Researcher: The target is an acyltransferase from Clostridium, and the binder is a 66-residue minibinder. Here are the two starting sequences.
Target: MHRILEGITRCLRLVLKNVFLNKISGAYIVPERVRRVLYRLFGMKIGKARIKPNCFFEGNSLDKVKIMDGVFINYGCFFSCNADVTIGKNSTIGFQVCFCTSTHELGDEKQRAGKSIGTPIHIGTGVWIGARAIILPGVKIGHGAVIASGAIVSKDCLPNKVYAGVPAVIVKELK
Starting binder: SDDDEDLKSFFSFAKESSKKPFSSPNEMIAAVLAAYLYLSFSDDDDEEGDDVALQVLKNAIIFLSQ

Co-folded model of the target and the binder:
């Protein structure tokens, strides 16, 4: 009896943490500064950054998310927290950007999505990621890079370049 | 102004309350509300305000789990 009750309590606690993290803390009516403190309560390492409503974080903890000073994260971004996501100082993230740290080993024709694996994403300082870009697992984006809206970034990006398209490639040099 | 004095009072109360465990439900509620109002309406984006609010929330969780 006591072991079953402990199991039920643990499950309820996990469900309630997810609801508070993703439904309450990200709610449109929560002031930005209150949201920042709530994310710190869930383990996020966050400086003086601004995070808009309706961002979603996989899991019950933000200890793998590191957001430096001066970062702006727009509305509705998705964070796959299977591995670290780090965003350097003064970077600007457009709305509905996806940080995908999770993928699968390639299985055979009976089930292509095999064992789940995670590799970290690192965004440098002063980076600008356009709306609805998708950052794939293990990607490192160099300082001052610009990722065009809608790009799918499957490889590391050099500093001070503009990347665009699917897959994202260099389309412009920056001074 | 009266708004600035209110915010200073909210901060002072939350900061003082954060230094020790809450002794009553009313103290906890007042501290959480004071921290919320300070964060919501203060023009200062100060790290201390965030740290105080975080500690108030941690103390509230401890109080509620007893």
């Amino acid at each position: 009896m006591h072991r079953i009750l402990e199991g039920i309590t643990r499950c309820l606690r996990l469900v309630l943490k997810n609801v508070f993290l993703n439904k309450i803390s990200g709610a449109y009516i929560v002031p930005e500064r209150v949201r920042r403190v709530l994310y710190r309560l869930f383990g996020m390492k966050i400086g003086k950054a601004r995070i808009k409503p309706n961002c979603f974080f996989e899991g019950n903890s933000l200890d793998k998310v590191k957001i430096m000073d001066g970062v702006f994260i727009n509305y509705g971004c998705f964070f796959s927290c299977n591995a670290d996501v780090t965003i350097g100082k003064n970077s600007t993230i457009g709305f509905q950007v996806c940080f995908c740290t999770s993928t699968h080993e390639l299985g055979d024709e009976k089930q292509r999505a095999g064992k789940s694996i995670g590799t970290p994403i690192h965004i440098g300082t002063g980076v600008w990621i356009g709306a609805r870009a998708i950052i794939l697992p293990g990607v490192k984006i160099g300082h001052g890079a610009v990722i065009a809206s809608g790009a799918i970034v499957s490889k590391d990006c050099l500093p001070n370049k503009v990347y665009a398209g699917v897959p994202a490639v260099i389309v412009k040099e920056l001074k | 102004s009266d708004d600035d004095e209110d915010l200073k009072s909210f901060f002072s109360f939350a900061k003082e309350s954060s230094k020790k465990p809450f002794s009553s439900p009313n103290e906890m509620i007042a501290a959480v509300l004071a921290a919320y109002l300070y964060l919501s309406f203060s023009d200062d984006d100060d790290e201390e305000g965030d740290d105080v609010a975080l500690q108030v929330l941690k103390n509230a969780i401890i109080f509620l789990s007893q």
How does this design sit on the target?

Modeller: It covers a short target helix, Arg33 to Leu41, and the loops beside it. That surface mixes basic side chains (Arg33, Arg36, Arg40, with Lys48 nearby) with greasy ones (Val34, Val37, Leu41). The binder answers in kind. On its helix 2, Tyr36 and Leu39 cover target Pro31, Val34 and Val37, and Ser40 touches Pro31. In its loop, Asp44, Asp45 and Asp46 meet Arg33, Arg36 and Lys48. On its helix 3, Asp50 pairs with Arg33 and Arg36, and Asp51 with Arg40, while Ala53, Leu54, Leu57 and Ile61 line the greasy strip from Val37 to Leu41. All of this is computed: both the interfaces and the verdicts on binding come from models, not from measurements.

Researcher: Take S42R, D45P and D46E together, all in the binder's loop. Does this variant reduce the binder's predicted affinity for the target?

Modeller: Yes, it reduces it, by a large margin in the predictions. In the parent, Asp45 forms salt bridges with Arg33 and Arg36 and a backbone hydrogen bond to Lys48, while Asp46 holds Arg33 through both backbone and side chain. The model can't place the variant with confidence, so its new contacts can't be read. D45P removes a negative charge facing two arginines, which probably hurts, but the three mutations aren't separated. The parent stays.

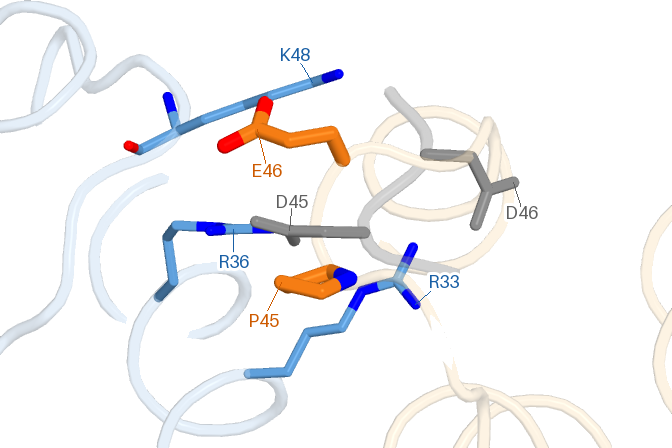
D45P and D46E laid onto the earlier design's pose, with target Arg33, Arg36 and Lys48; the old side chains are gray, the new ones orange and the target's residues blue. Throughout, dashed lines are the polar contacts of just the one model drawn; the discussion ignores those that don't recur across predictions.

Researcher: Briefly: L54M, on helix 3, and predicted binding?

Modeller: Impairs it, plainly, according to the model. Leu54 lies against target Val37, Arg40 and Leu41. Met54 is also nonpolar, yet the variant has no reliably modelled interface. The likely reading is that this spot is sensitive to side-chain shape, not only to greasiness. The parent is kept.

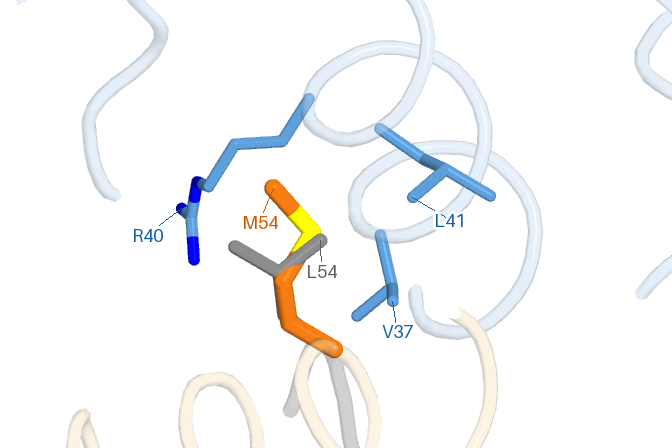
L54M beside target Val37, Arg40 and Leu41.

Researcher: Next, S40A on helix 2 with E47M at the start of helix 3. In the computational model, does the pair tighten or loosen the complex?

Modeller: It tightens the modelled complex, and this variant becomes the parent. Ala40 keeps the contact with target Pro31 that Ser40 had. The bigger change is at 47: Glu47 only brushes Lys48, whereas Met47 lies across Gly47 and Lys48 of the target. Asp45 loses its backbone hydrogen bond to Lys48 along the way. The added nonpolar contact from Met47 may explain the gain, though S40A could contribute too.

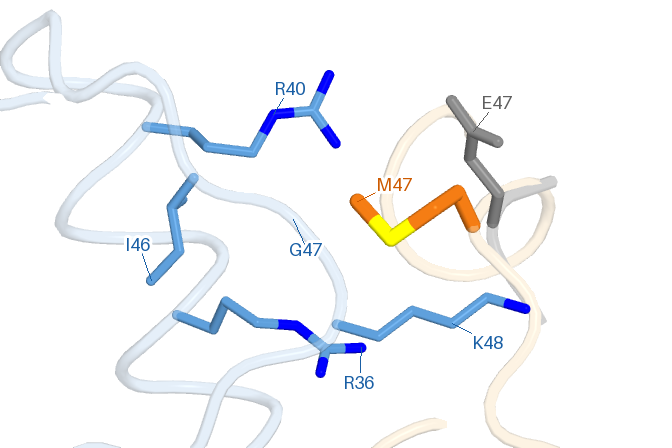
E47M beside target Arg36, Arg40, Ile46, Gly47 and Lys48.

Researcher: From that new parent, Y38F, D50S and K58F. Is this variant predicted to bind more tightly or more loosely than the parent?

Modeller: Much more loosely, by prediction. Tyr38 and Lys58 sit at the edge, lightly touching Arg33 and Leu41. Asp50 is more deeply involved, with salt bridges to Arg33 and Arg36 and contact with Val37. No trustworthy interface emerges for the variant. Serine carries no charge to offer the arginines, so D50S is a plausible culprit, but the other two mutations can't be cleared. The parent stands.

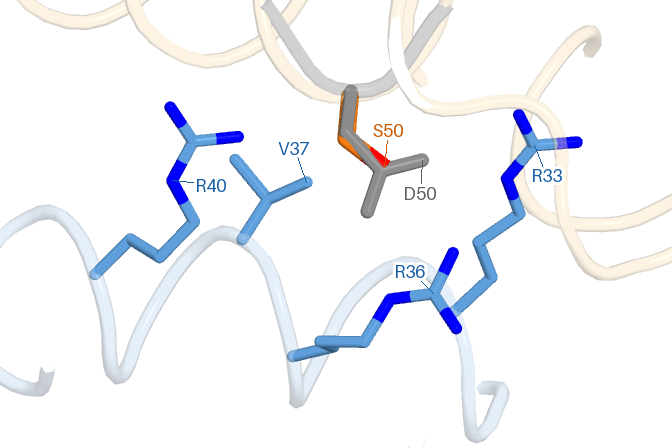
D50S laid onto the earlier design's pose, with target Arg33, Arg36, Val37 and Arg40.

Researcher: Sort V52I, on helix 3, into one of three bins: stronger predicted binder, weaker, or no change.

Modeller: No change, as far as the model can tell. Neither Val52 nor Ile52 steadily contacts the target, so swapping one greasy side chain for another there has little to act on. The acidic loop does reshuffle: Asp44 gains a salt bridge with Arg33, while Asp45 loses its one with Arg36 and Asp46 its one with Arg33. The parent isn't replaced.

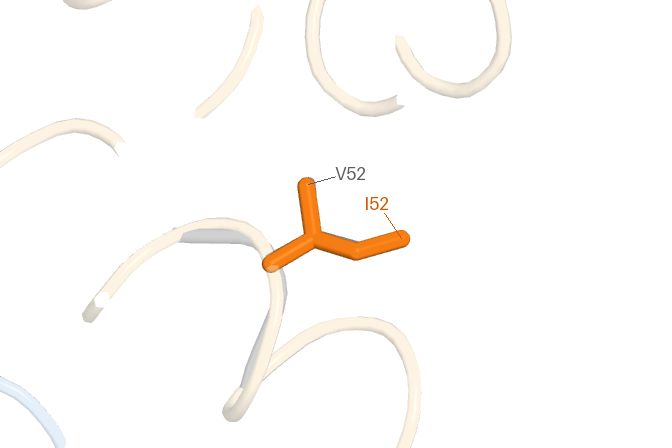
V52I, with no target residue close enough to be drawn.

Researcher: Statement: M47I with G49A would impair predicted recognition of the target. True?

Modeller: True, recognition is expected to be heavily impaired. Met47 covers target Gly47 and Lys48, and Gly49 makes slight contact with Arg33. The variant's pose is too uncertain to show what replaces them. Isoleucine is as greasy as methionine but branched and shorter, so it may not reach across the same patch; equally, the added bulk at 49 may be to blame. The parent holds.

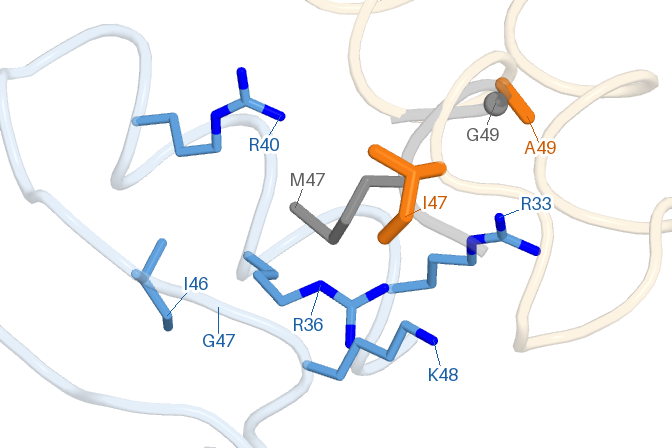
M47I and G49A near target Arg33, Arg36, Arg40, Ile46, Gly47 and Lys48.

Researcher: Now A40F, D51T and L57R, spread over helices 2 and 3. Does the combination reduce the predicted affinity?

Modeller: Yes, it reduces it severely in the predictions. In the parent, Ala40 rests on Pro31, Asp51 forms a salt bridge with Arg40, and Leu57 skims Val37 and Leu38. The model settles on no dependable arrangement for the variant. It loses a negative charge at 51 and gains a positive one at 57, on a target surface already rich in arginine; that probably counts against it, alongside the bulk of Phe40. The shares can't be divided. No change of parent.

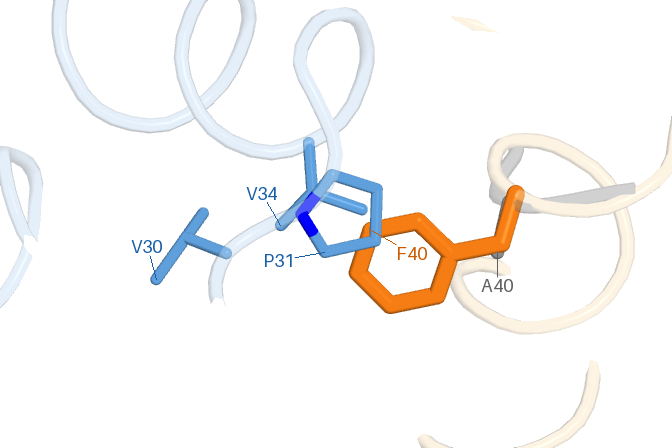
A40F laid onto the earlier design's pose, with target Val30, Pro31 and Val34.

Researcher: Briefly: D50R alone, and predicted binding?

Modeller: Impairs it, and strongly, in the model. This isolates position 50. Asp50 bridges Arg33 and Arg36 and also touches Val37; Arg50 reverses the charge, and the interface can no longer be modelled with confidence. Repulsion between like charges is the likely reason. The parent keeps Asp50.

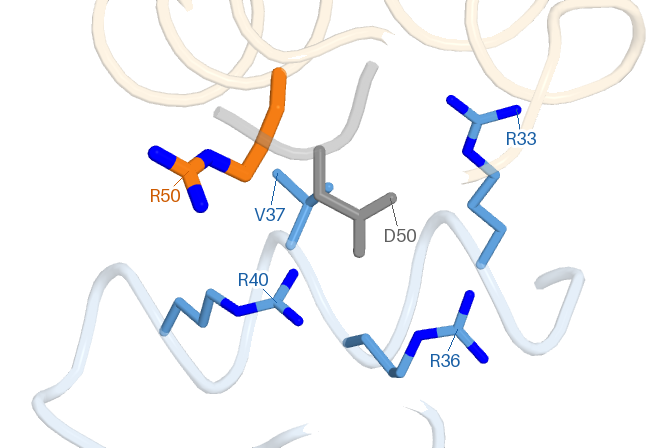
D50R facing target Arg33, Arg36, Val37 and Arg40.

Researcher: D6L and F10S on helix 1, plus A53G on helix 3. Does the modelled complex tighten or loosen?

Modeller: It tightens in the model, and the variant becomes the new parent. The contacts don't explain why. Positions 6 and 10 touch nothing on the target before or after. Gly53 merely grazes Val37, where Ala53 sat firmly against it, and Leu39 loses its contact with Val34. On paper the interface shrinks slightly, so the benefit may arise within the binder itself, and no single mutation can claim it.

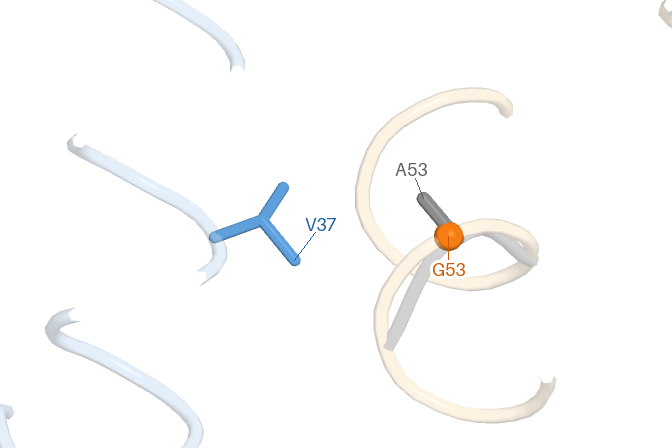
A53G beside target Val37.

Researcher: On this parent, G49T and I61M, both on helix 3. More tightly or more loosely bound than the parent, by prediction?

Modeller: More loosely, though several contacts improve. Thr49 lies against Arg33, which Gly49 hardly reached, and Met61 stays on Leu41 as Ile61 did. Leu39 regains Val34, Asp45 a backbone hydrogen bond to Lys48, and Asp50 an extra contact with Arg33. The one listed loss is Asp46's backbone hydrogen bond to Arg33. The contact list doesn't account for the verdict. The parent remains.

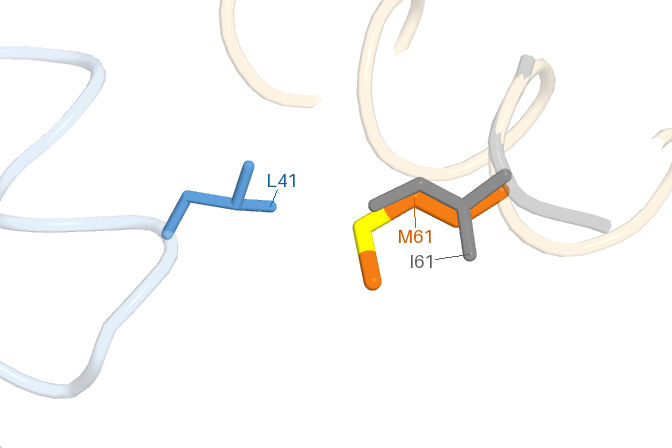
I61M beside target Leu41.

Researcher: D46E, D50T and K58R: stronger predicted binder, weaker, or no change?

Modeller: Weaker, and by a wide margin in the predictions. Asp46 holds Arg33 through a backbone hydrogen bond, Asp50 pairs with Arg33 and Arg36, and Lys58 lightly touches Leu41. The variant's interface is unresolved. Threonine, being uncharged, can't replace Asp50's salt bridges, a probable cause, though D46E and K58R came along with it. The parent is retained.

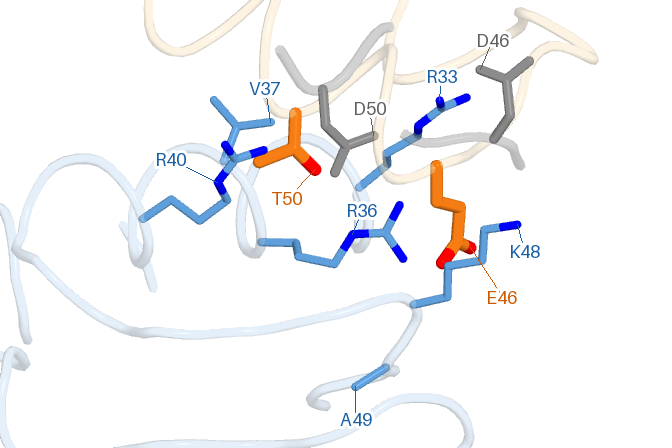
D50T and D46E laid onto the earlier design's pose, with target Arg33, Arg36, Val37, Arg40, Lys48 and Ala49.

Researcher: Statement: D3R, on helix 1, would impair predicted recognition of the target. True?

Modeller: Not true; recognition is predicted to improve, and this variant becomes the parent. Neither Asp3 nor Arg3 steadily touches the target, and no other contact is reported to change. The interface therefore offers no explanation, but the mutation was made alone, so the predicted gain belongs to it.

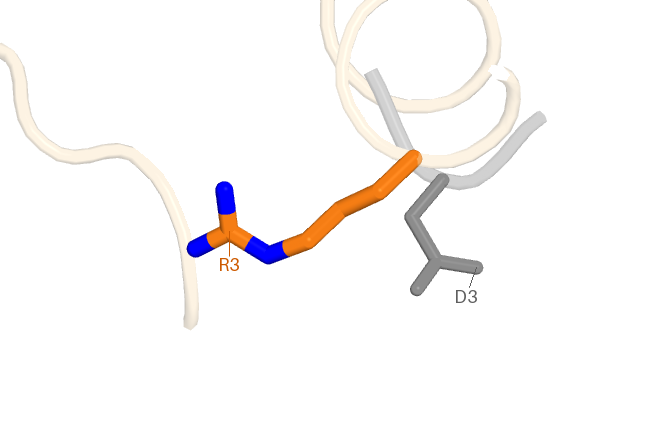
D3R, with no target residue close enough to be drawn.

Researcher: From there, L54A with L57M on helix 3. Does the pair reduce the predicted affinity?

Modeller: Yes, it is predicted to reduce it. Leu54 sits on Arg40 and Leu41; Ala54 only skims Val37 and Leu41. Met57 does its part, keeping Leu41 and adding Val37, and Lys58 picks up Leu41, but Ile61 lets go of it. Alanine is probably too small to fill the space at 54, and the extra reach at 57 doesn't make up for it. The parent stays.

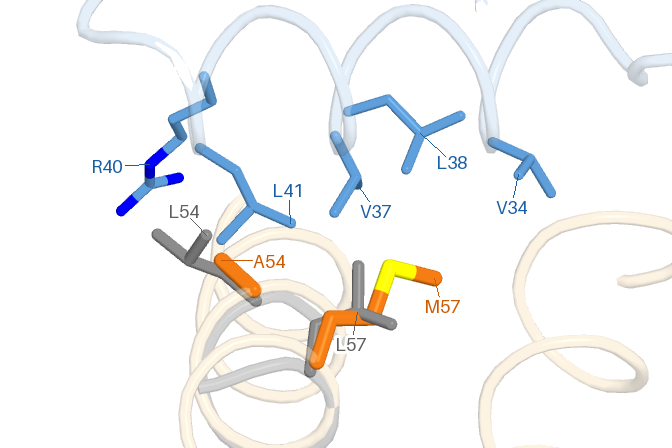
L57M and L54A near target Val34, Val37, Leu38, Arg40 and Leu41.

Researcher: Briefly: D51P, also on helix 3, and predicted binding?

Modeller: Impairs it badly, the model says. Asp51 forms a salt bridge with Arg40. Proline has no charge to do that and tends to disrupt a helix, so either effect could be at work. The variant's pose is too unsure to tell them apart. Asp51 stays in the parent.

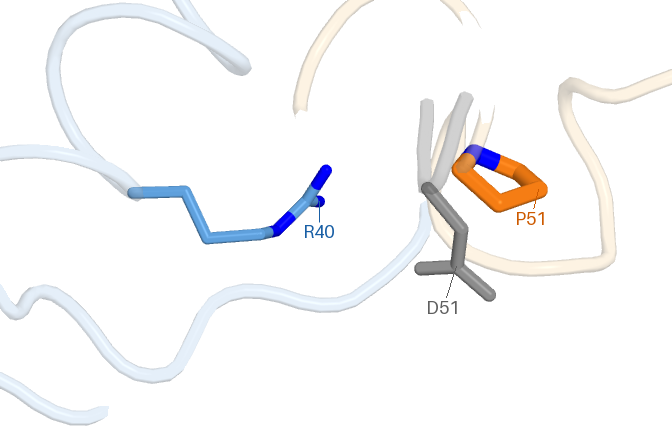
D51P beside target Arg40.

Researcher: L57F, alone this time. Does the modelled complex tighten or loosen?

Modeller: Neither; it is predicted to bind about as well. Leu57 rests on Leu41, while Phe57 shifts to Val37 and Leu38. Leu39 gains Val34 and Leu54 gains Val37. One greasy contact seems to be traded for others, so this position appears to tolerate an aromatic ring. With no clear gain, the parent is unchanged.

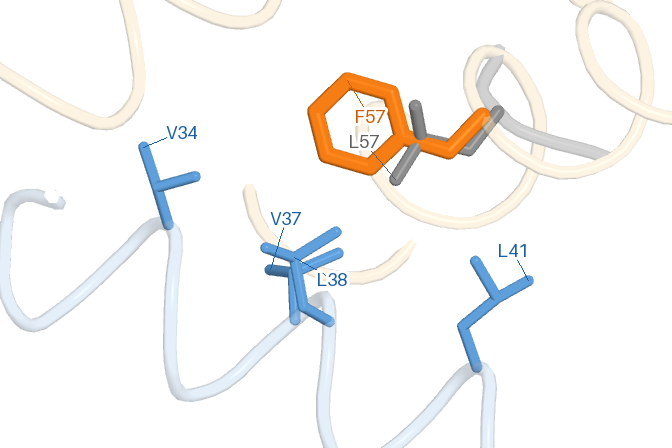
L57F near target Val34, Val37, Leu38 and Leu41.

Researcher: A40E, on helix 2. More tightly or more loosely bound than the parent, by prediction?

Modeller: More loosely. Glu40 still touches Pro31, just as Ala40 does, so the contact itself survives. A charged side chain against a nonpolar proline is probably a poorer match than a small methyl group. The parent keeps Ala40.

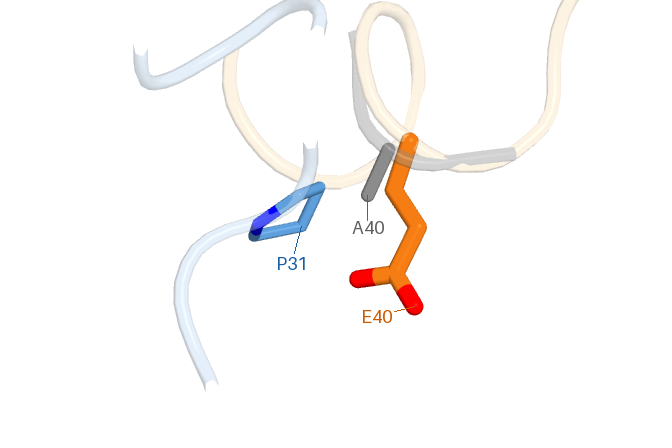
A40E beside target Pro31.

Researcher: Sort I61P, towards the end of helix 3: stronger predicted binder, weaker, or no change?

Modeller: Weaker, in the model. Ile61 rests on Leu41, but Pro61 has no steady contact with the target, and Leu57 loses Leu41 too. Proline probably disturbs the helix here, which would fit the loss at a neighbouring contact. The parent is kept.

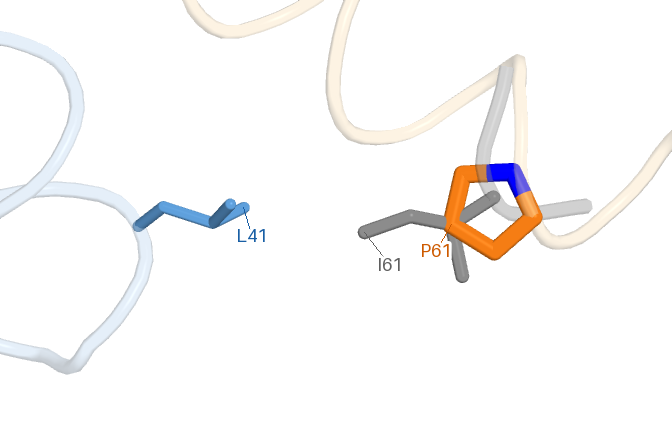
I61P beside target Leu41.

Researcher: Statement: A40K, D45E and L57I together would impair predicted recognition. True?

Modeller: True, it is expected to be impaired. Lys40 still touches Pro31. Glu45 keeps the negative charge but gives up Asp45's salt bridge with Arg36 for a faint touch on Lys48, and Ile57 makes only light contact with Val37, Leu38 and Leu41. Asp46 also loses its salt bridge with Arg33. Leu39, Asp50 and Leu54 gain contacts with Val34, Arg33 and Val37, evidently not enough to compensate. Which mutation weighs most is unknown. The parent stays.

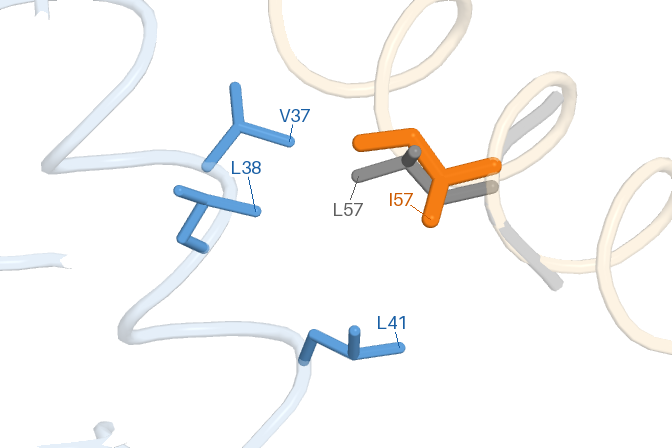
L57I near target Val37, Leu38 and Leu41.

Researcher: Which design is the best overall, then?

Modeller: The parent that arose with D3R. It carries D3R, D6L, F10S, S40A, E47M and A53G, and is predicted to bind far more tightly than the starting design.
Final binder: SDRDELLKSSFSFAKESSKKPFSSPNEMIAAVLAAYLYLAFSDDDDMEGDDVGLQVLKNAIIFLSQ

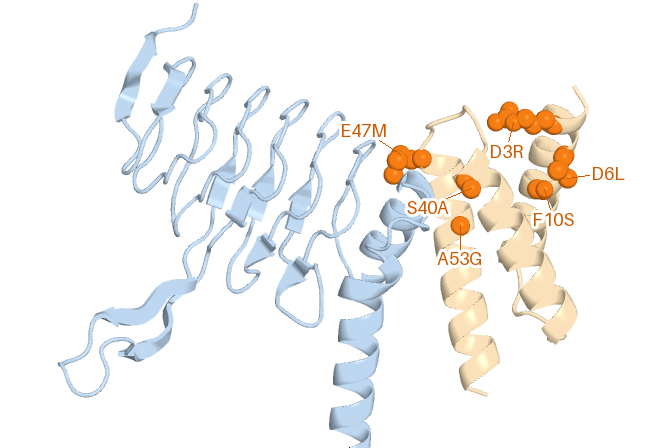
The whole final complex, with the target in pale blue, the binder in pale orange and the side chains that differ from the start as orange spheres.

Researcher: What does this target want from a binder?

Modeller: The predictions favor acid opposite its arginines. Asp50 is the clearest case: arginine there fails badly alone, and serine and threonine fail in combinations. Asp51 opposite Arg40 looks similar, though its only solo test is proline. In the loop, Asp45 and Asp46 are best left alone; even glutamate appears only in losing combinations.

Along Val37 to Leu41, they favor nonpolar side chains of the right shape. Leu54 is strict, since methionine alone weakens predicted binding. Position 57 accepts leucine or phenylalanine. Ile61 should not become proline. Tyr36 and Leu39 also carry contacts but were never varied, so their limits are unknown.

Against Pro31, position 40 seems to want something small and uncharged: glutamate alone does worse, and lysine and phenylalanine appear only in weaker combinations. Met47 suits Gly47 and Lys48, though its gain came alongside S40A.

Avoid proline in helix 3 and positive charge facing the arginines. And look beyond the interface: D3R improves the prediction without touching the target, for reasons the contacts don't show.